# A nanobody against Immunity protein 53: review of the interface

The starting design was a 115-residue nanobody (VHH) set against a surface made mostly of loops on Immunity protein 53 from Bacillota.

Target sequence, possibly one domain of the protein: MKKAIIYWFSEAEGGRKAPPKGTEYYPTTEILDDGNIWSLAIKFDRTNPTQNKMIDNCEVCFLFDNAPQHLLSSNTELIICEGPHKVGKMIIK

Starting nanobody: QLQLVESGGGLVQAGGSMRLSCAASRNVYNYLVGWHRQAPGKQRELVAKILRDQTQYADSVKGRFTISRDNTKNTVYLQMNSLKVEDTAVYYCAAVEQGGSERYWGQGTQVTVSS

Residues are numbered sequentially along each chain, without an antibody scheme. The binder's CDR2 lay against target Leu63, Phe64, Asp65 and Asn66. Its CDR3 ran along target Tyr26 and reached Glu24, Thr28 and Ser39, while Leu32 of CDR1 bridged the two patches, touching target Tyr26 and Leu63.

Every structure, gain, loss and tie described here was computed rather than measured. Each step mutated the incumbent, the best design up to that point.

## CDR3 and the backbone of target Tyr26

Step 1 combined K49R, T55R and G99L. Binder Lys49 had hydrogen-bonded to the backbone of target Leu63 and rested on Phe64, which binder Thr55 only grazed. Binder Gly99 had paired backbone to backbone with target Tyr26. The variant ranked far lower and was dropped. It could not be placed reliably on the target, so no contacts were available to explain the loss.

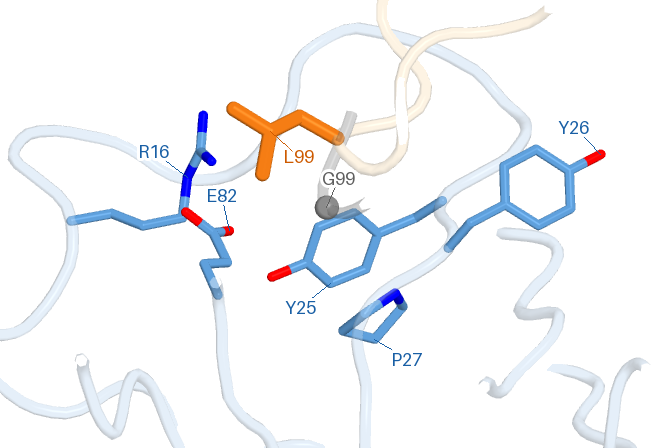
G99L near target Arg16, Tyr26 and Glu82, with the old residue in gray, the new in orange and the target's residues in blue. Dashes in these pictures mark polar contacts in a single prediction; only those that persist from model to model count as bonds in the text.

Step 2 made Q98L alone, replacing a glutamine that lay against target Thr28 and hydrogen-bonded to Ser39. This was predicted to be severely damaging, and the starting design stayed. Again no trustworthy pose emerged, suggesting that the glutamine helped anchor this glycine-rich version of CDR3.

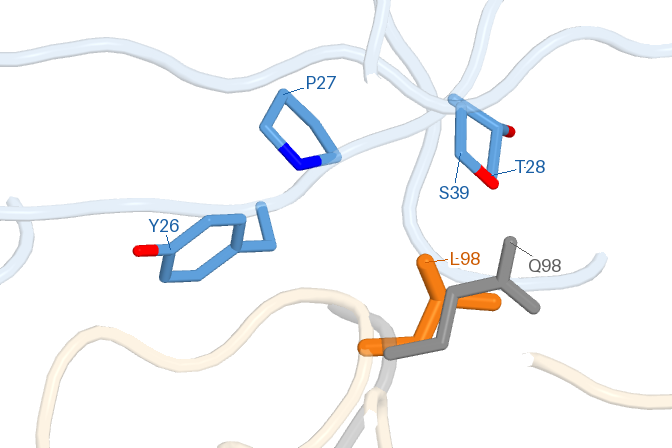
Q98L beside target Tyr26, Thr28 and Ser39.

Step 3 introduced G99Y and G100E, where both glycines had made backbone hydrogen bonds with target Tyr26. The pair outperformed the start in silico and became the incumbent. Binder Tyr99 nestled against target Tyr25, Tyr26, Pro27 and Glu82, bonding through its hydroxyl to the Gly83 backbone and through its own backbone to Arg16. Binder Glu100 formed a salt bridge with that arginine.

Binder Gln98 meanwhile left target Thr28 and Ser39 and took over the backbone pairing with Tyr26, and binder Gln54 lost its bond to target Asn66. Added packing, complementary charge and a less flexible loop probably all helped, though neither mutation was isolated.

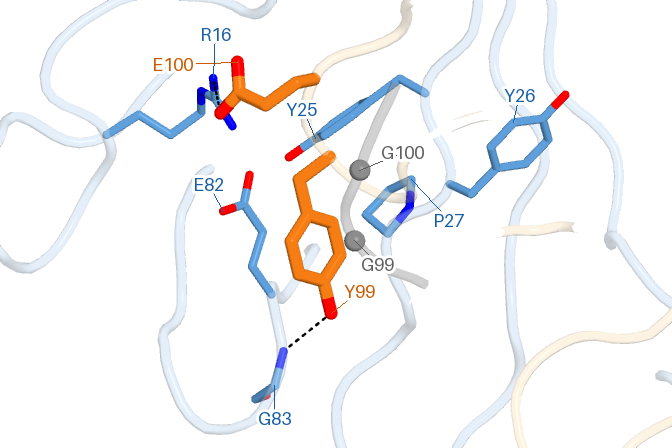
G99Y and G100E among target Arg16, Tyr25, Tyr26, Glu82 and Gly83.

Step 4 repeated Q98L on the new loop, where the glutamine touched target Tyr26 and bonded to its backbone through both main chain and side chain. This time the mutation ranked higher and was kept. Binder Leu98 preserved the packing and backbone pairing, giving up only the side-chain bond. With target Ser39 no longer its partner, the position apparently had no need of a polar group, a reminder that a mutation's effect depends on its neighbours.

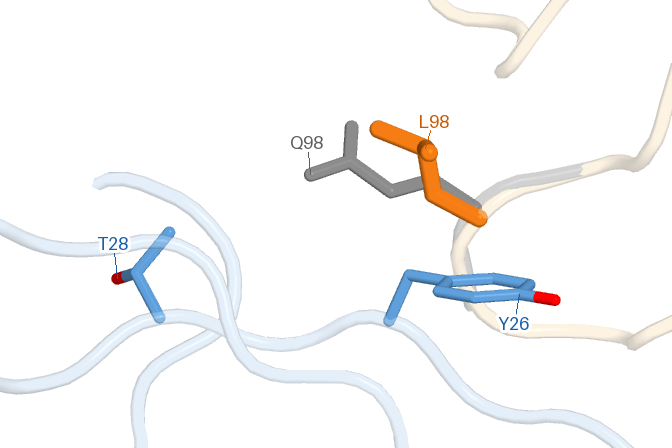
Q98L beside target Tyr26 and Thr28.

## The Phe64 patch and the surface around target Tyr25

Step 5 tried Q54S and T55S in CDR2, where Gln54 leaned on target Phe64 and Thr55 skimmed it. The pair was predicted to be tolerated, without gain, and was not kept. The serines made much the same contacts, so side-chain length seemed to matter little here.

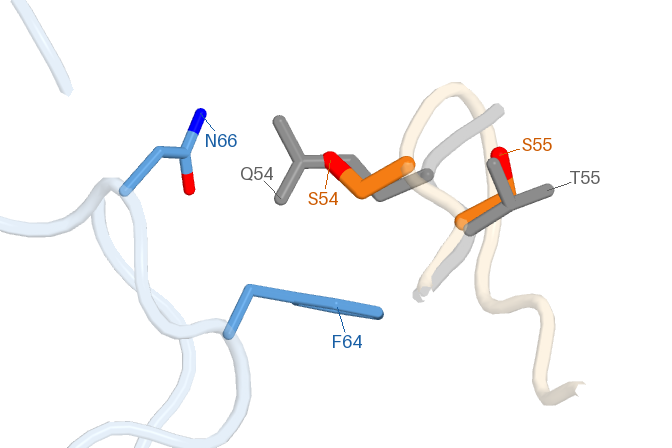
Q54S and T55S near target Phe64 and Asn66.

Step 6 brought together L51F, L98W and Y99R. Binder Leu51 had touched target Phe64, binder Leu98 had paired with target Tyr26, and binder Tyr99 had spanned target Tyr25, Tyr26 and Glu82. The result was far inferior by the score. The phenylalanine added target Leu63 and the tryptophan added Pro27 and Glu82, but the arginine retained only Glu82. Losing the tyrosine's packing and hydrogen bonds was a plausible cause, although either new aromatic could have contributed.

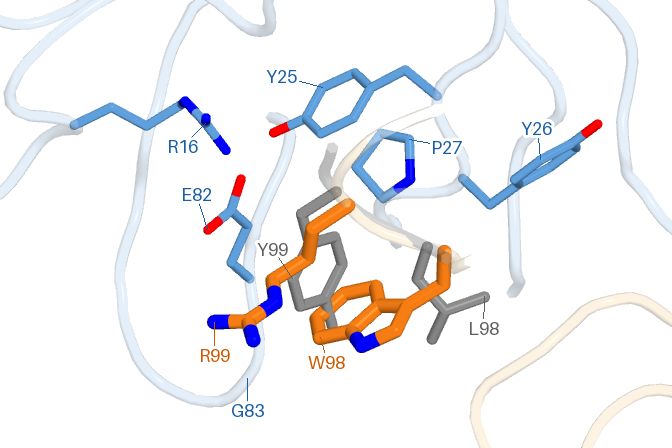
Y99R and L98W among target Tyr25, Tyr26, Pro27 and Glu82.

Step 7 revisited Q54S and T55S beside target Phe64 and added V96I, at a valine resting on target Tyr26. It ranked about level with the incumbent, which stayed. All the replacements kept their predecessors' contacts, while binder Tyr99 lost its backbone bond to target Arg16, a bond that therefore looked dispensable.

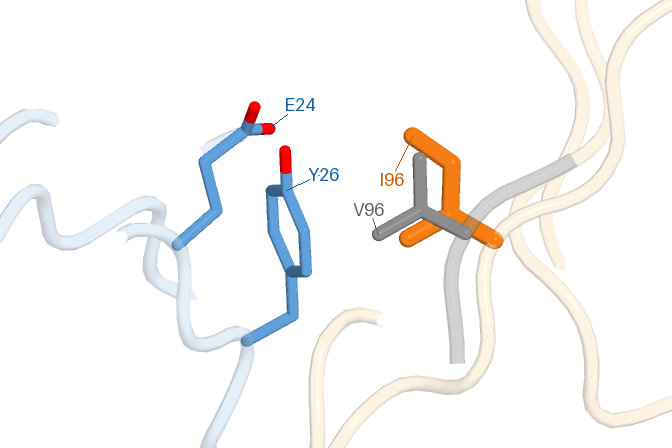
V96I beside target Glu24 and Tyr26.

Step 8 made the single mutation Y99N. The tyrosine had covered target Tyr25, Tyr26 and Glu82 and bonded to Arg16 and Gly83. Predicted binding diminished sharply. Binder Asn99 touched only target Glu82, binder Leu98 lost its backbone pairing with target Tyr26, and binder Lys49 stopped packing against target Leu63. The large ring probably both filled this surface and held the neighbouring backbone in register.

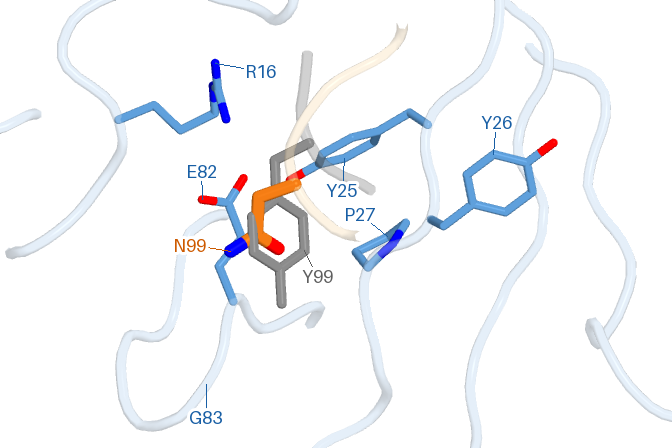
Y99N among target Arg16, Tyr25, Tyr26, Glu82 and Gly83.

## The edges of CDR2 and the CDR3 loop

Step 9 combined T55S, Y57E and V96I. In the binder, Thr55 had brushed target Phe64, Tyr57 had no lasting partner, and Val96 had lain on target Tyr26. The set was predicted to be advantageous and was carried forward. The serine and isoleucine kept the old contacts, and the glutamate made no steady one. Binder Leu51 gained target Leu63, while binder Tyr99 lost its bond to target Arg16. Comparison with step 7 pointed to Y57E or the retention of Gln54, but the contacts gave no clear explanation.

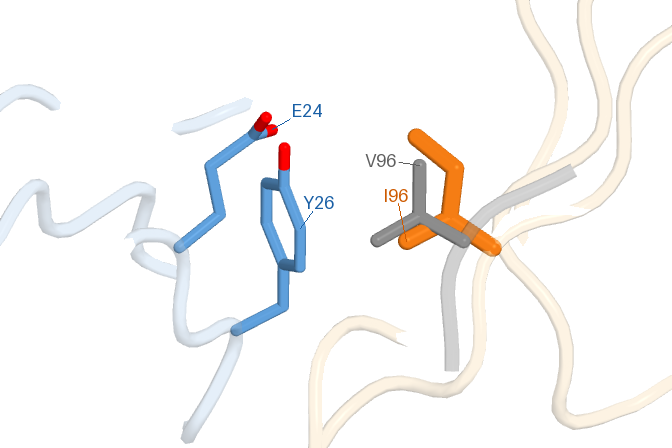
V96I with target Glu24 and Tyr26.

Step 10 made R52Y, Q54S and Y99A. The arginine had grazed target Thr28 and Ser39, the glutamine had touched Phe64, and the tyrosine had occupied its site by Tyr25 and Glu82. The variant underperformed badly in silico. Contacts at the mutated CDR2 positions were unchanged, but binder Ala99 reached only target Pro20 and Tyr25. Binder Glu100 lost its salt bridge and Ser101 its bond to the target Glu24 backbone, although binder Ile96 now touched Glu24. Removing the ring had probably unsettled the loop.

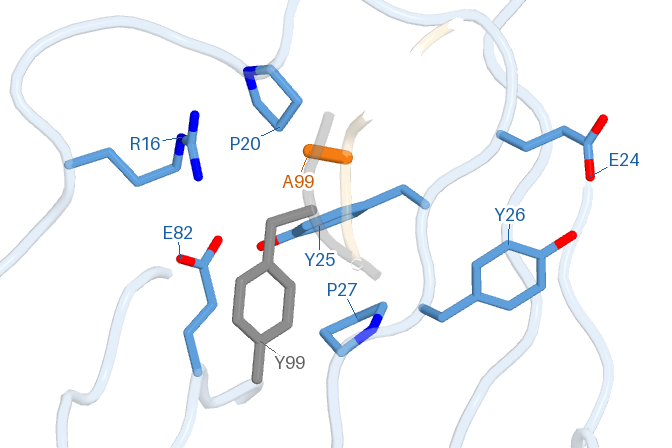
Y99A among target Arg16, Pro20, Tyr25 and Glu82.

Step 11 paired Q54W with Q56N. Both glutamines had rested on target Phe64, and binder Gln56 had also hydrogen-bonded to the backbone and side chain of target Asp65. The design ranked lower. Both replacements kept their packing, but the asparagine missed the Asp65 side-chain bond and binder Leu51 lost target Leu63. A new salt bridge from binder Lys62 to target Asp65 did not compensate. The shorter amide may have lacked reach, though the tryptophan's bulk could not be ruled out.

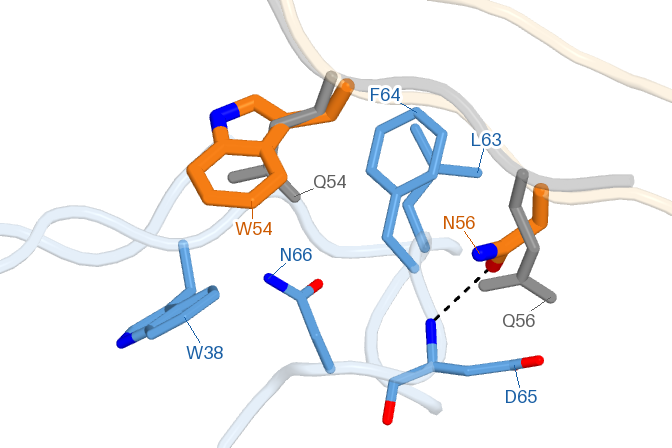
Q56N and Q54W near target Leu63, Phe64 and Asp65.

Step 12 tested L98A, at the leucine that lay against target Tyr26 and paired with its backbone. The ranking hardly moved, and leucine was retained. Alanine kept both interactions, while binder Arg52 engaged target Thr28 and bonded to Ser39 and the Tyr26 backbone. Position 98 seemed to work largely through its main chain, with the arginine perhaps offsetting the smaller side chain.

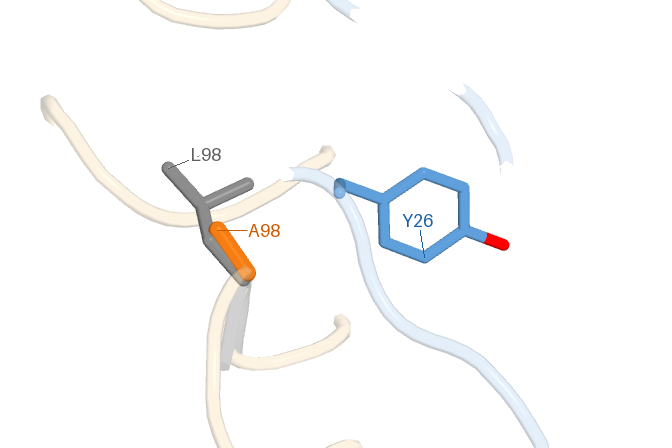
L98A beside target Tyr26.

Step 13 made S55R, at a serine in only glancing contact with target Phe64. It was about equal by the score and was not adopted. The arginine engaged no more closely, as expected of a peripheral position. This also made Arg55 an unlikely sole cause of the loss in step 1.

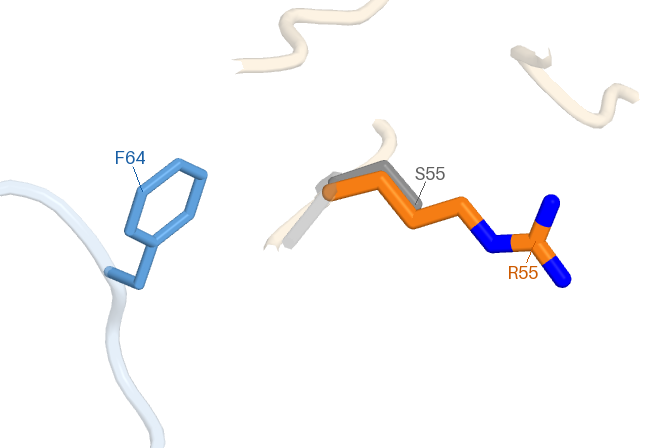
S55R beside target Phe64.

## CDR3 and target Arg16, Glu24 and Tyr26

Step 14 combined R52Q, Y99V and R103E. Binder Arg52 had skimmed target Thr28 and Ser39, binder Tyr99 had covered target Tyr25, Tyr26 and Glu82, and binder Arg103 had formed a salt bridge with target Glu24. The combination was predicted to be damaging. Neither the glutamine nor the glutamate found a stable partner, and the valine touched only target Pro20 and Tyr25. Binder Glu100 gained target Pro20 and Lys21 and binder Gln54 gained target Trp38, while binder Lys49 lost its packing on target Leu63. The missing ring and a like charge near target Glu24 were both likely costs.

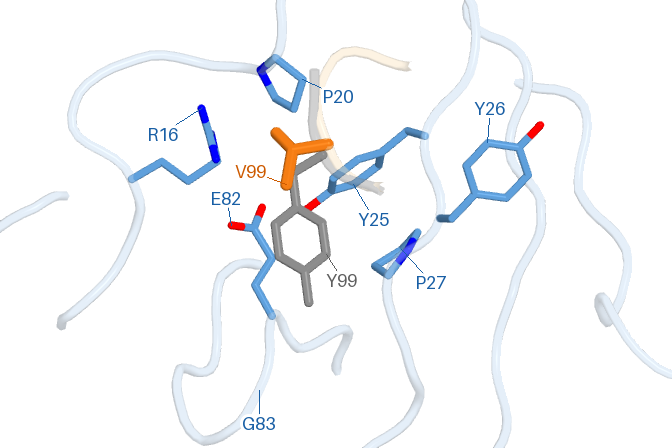
Y99V among target Pro20, Tyr25, Tyr26 and Glu82.

Step 15 introduced Q54M and L98W, at residues touching target Phe64 and Tyr26 respectively. The variant ranked far below the incumbent. Methionine kept the Phe64 contact, and tryptophan added target Thr28 and another bond to the Tyr26 backbone. Binder Ser101 also gained a bond to target Gly22, but binder Tyr99 came away from target Tyr26 and binder Glu100 lost its salt bridge. The bulky indole probably won its contacts at the expense of more valuable ones nearby.

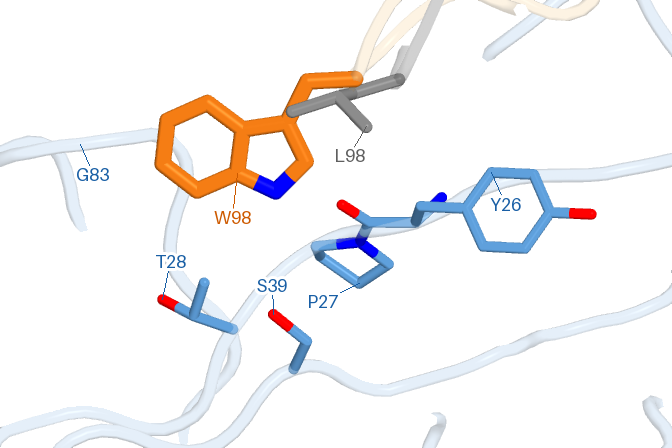
L98W near target Tyr26, Pro27, Thr28 and Ser39.

Step 16 made Y99A and E100K, replacing the ring that lay on target Tyr25, Tyr26 and Glu82 and the acid paired with Arg16. It was predicted to diminish binding greatly. The alanine touched only target Glu82, the lysine had no steady partner, and binder Leu98 lost its backbone pairing. Repulsion from target Arg16 may have compounded the loss of the ring.

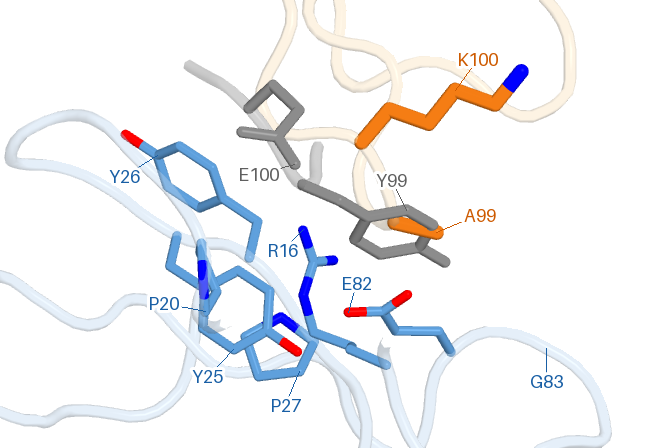
Y99A and E100K near target Arg16, Tyr25, Tyr26 and Glu82.

## The whole interface

The best design came from step 9 and carried T55S, Y57E, V96I, Q98L, G99Y and G100E. It ranked far higher than the start, and its interface was predicted with confidence.

Final nanobody: QLQLVESGGGLVQAGGSMRLSCAASRNVYNYLVGWHRQAPGKQRELVAKILRDQSQEADSVKGRFTISRDNTKNTVYLQMNSLKVEDTAVYYCAAIELYESERYWGQGTQVTVSS

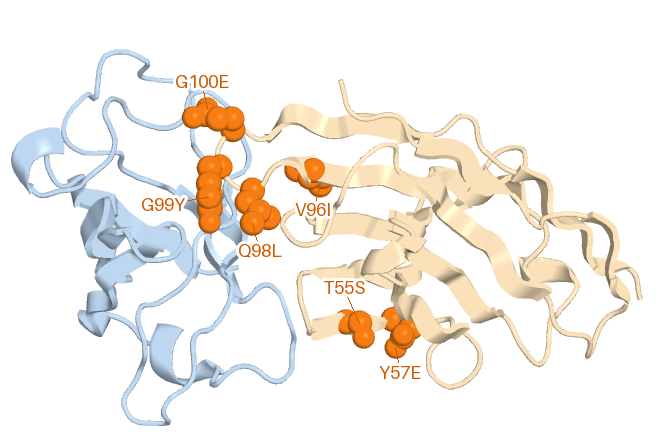
The final complex, with the target in pale blue, the binder in pale orange and the side chains that differ from the start as orange spheres.

The predictions favored a CDR3 with tyrosine at 99, covering target Tyr25, Tyr26 and Glu82 and bonding to the Gly83 backbone. Around it they favored an acid at 100 facing target Arg16, a base at 103 facing target Glu24, and a branched hydrophobic residue at 96. Once Tyr99 and Glu100 were present, position 98 suited leucine or alanine, paired through its backbone with target Tyr26.

On the other patch, the favored designs kept binder Gln56 bonded to target Asp65, with binder Leu32, Lys49 and Leu51 around target Leu63 and Phe64, though none was mutated alone. Binder position 55 was permissive, and 54 accepted serine.

The clearest thing to avoid was replacing Tyr99, since every variant that did so ranked lower. With less certainty, because each came with other mutations, the predictions also disfavored tryptophan at 98, a shorter amide at 56, and reversed charge at 100 or 103.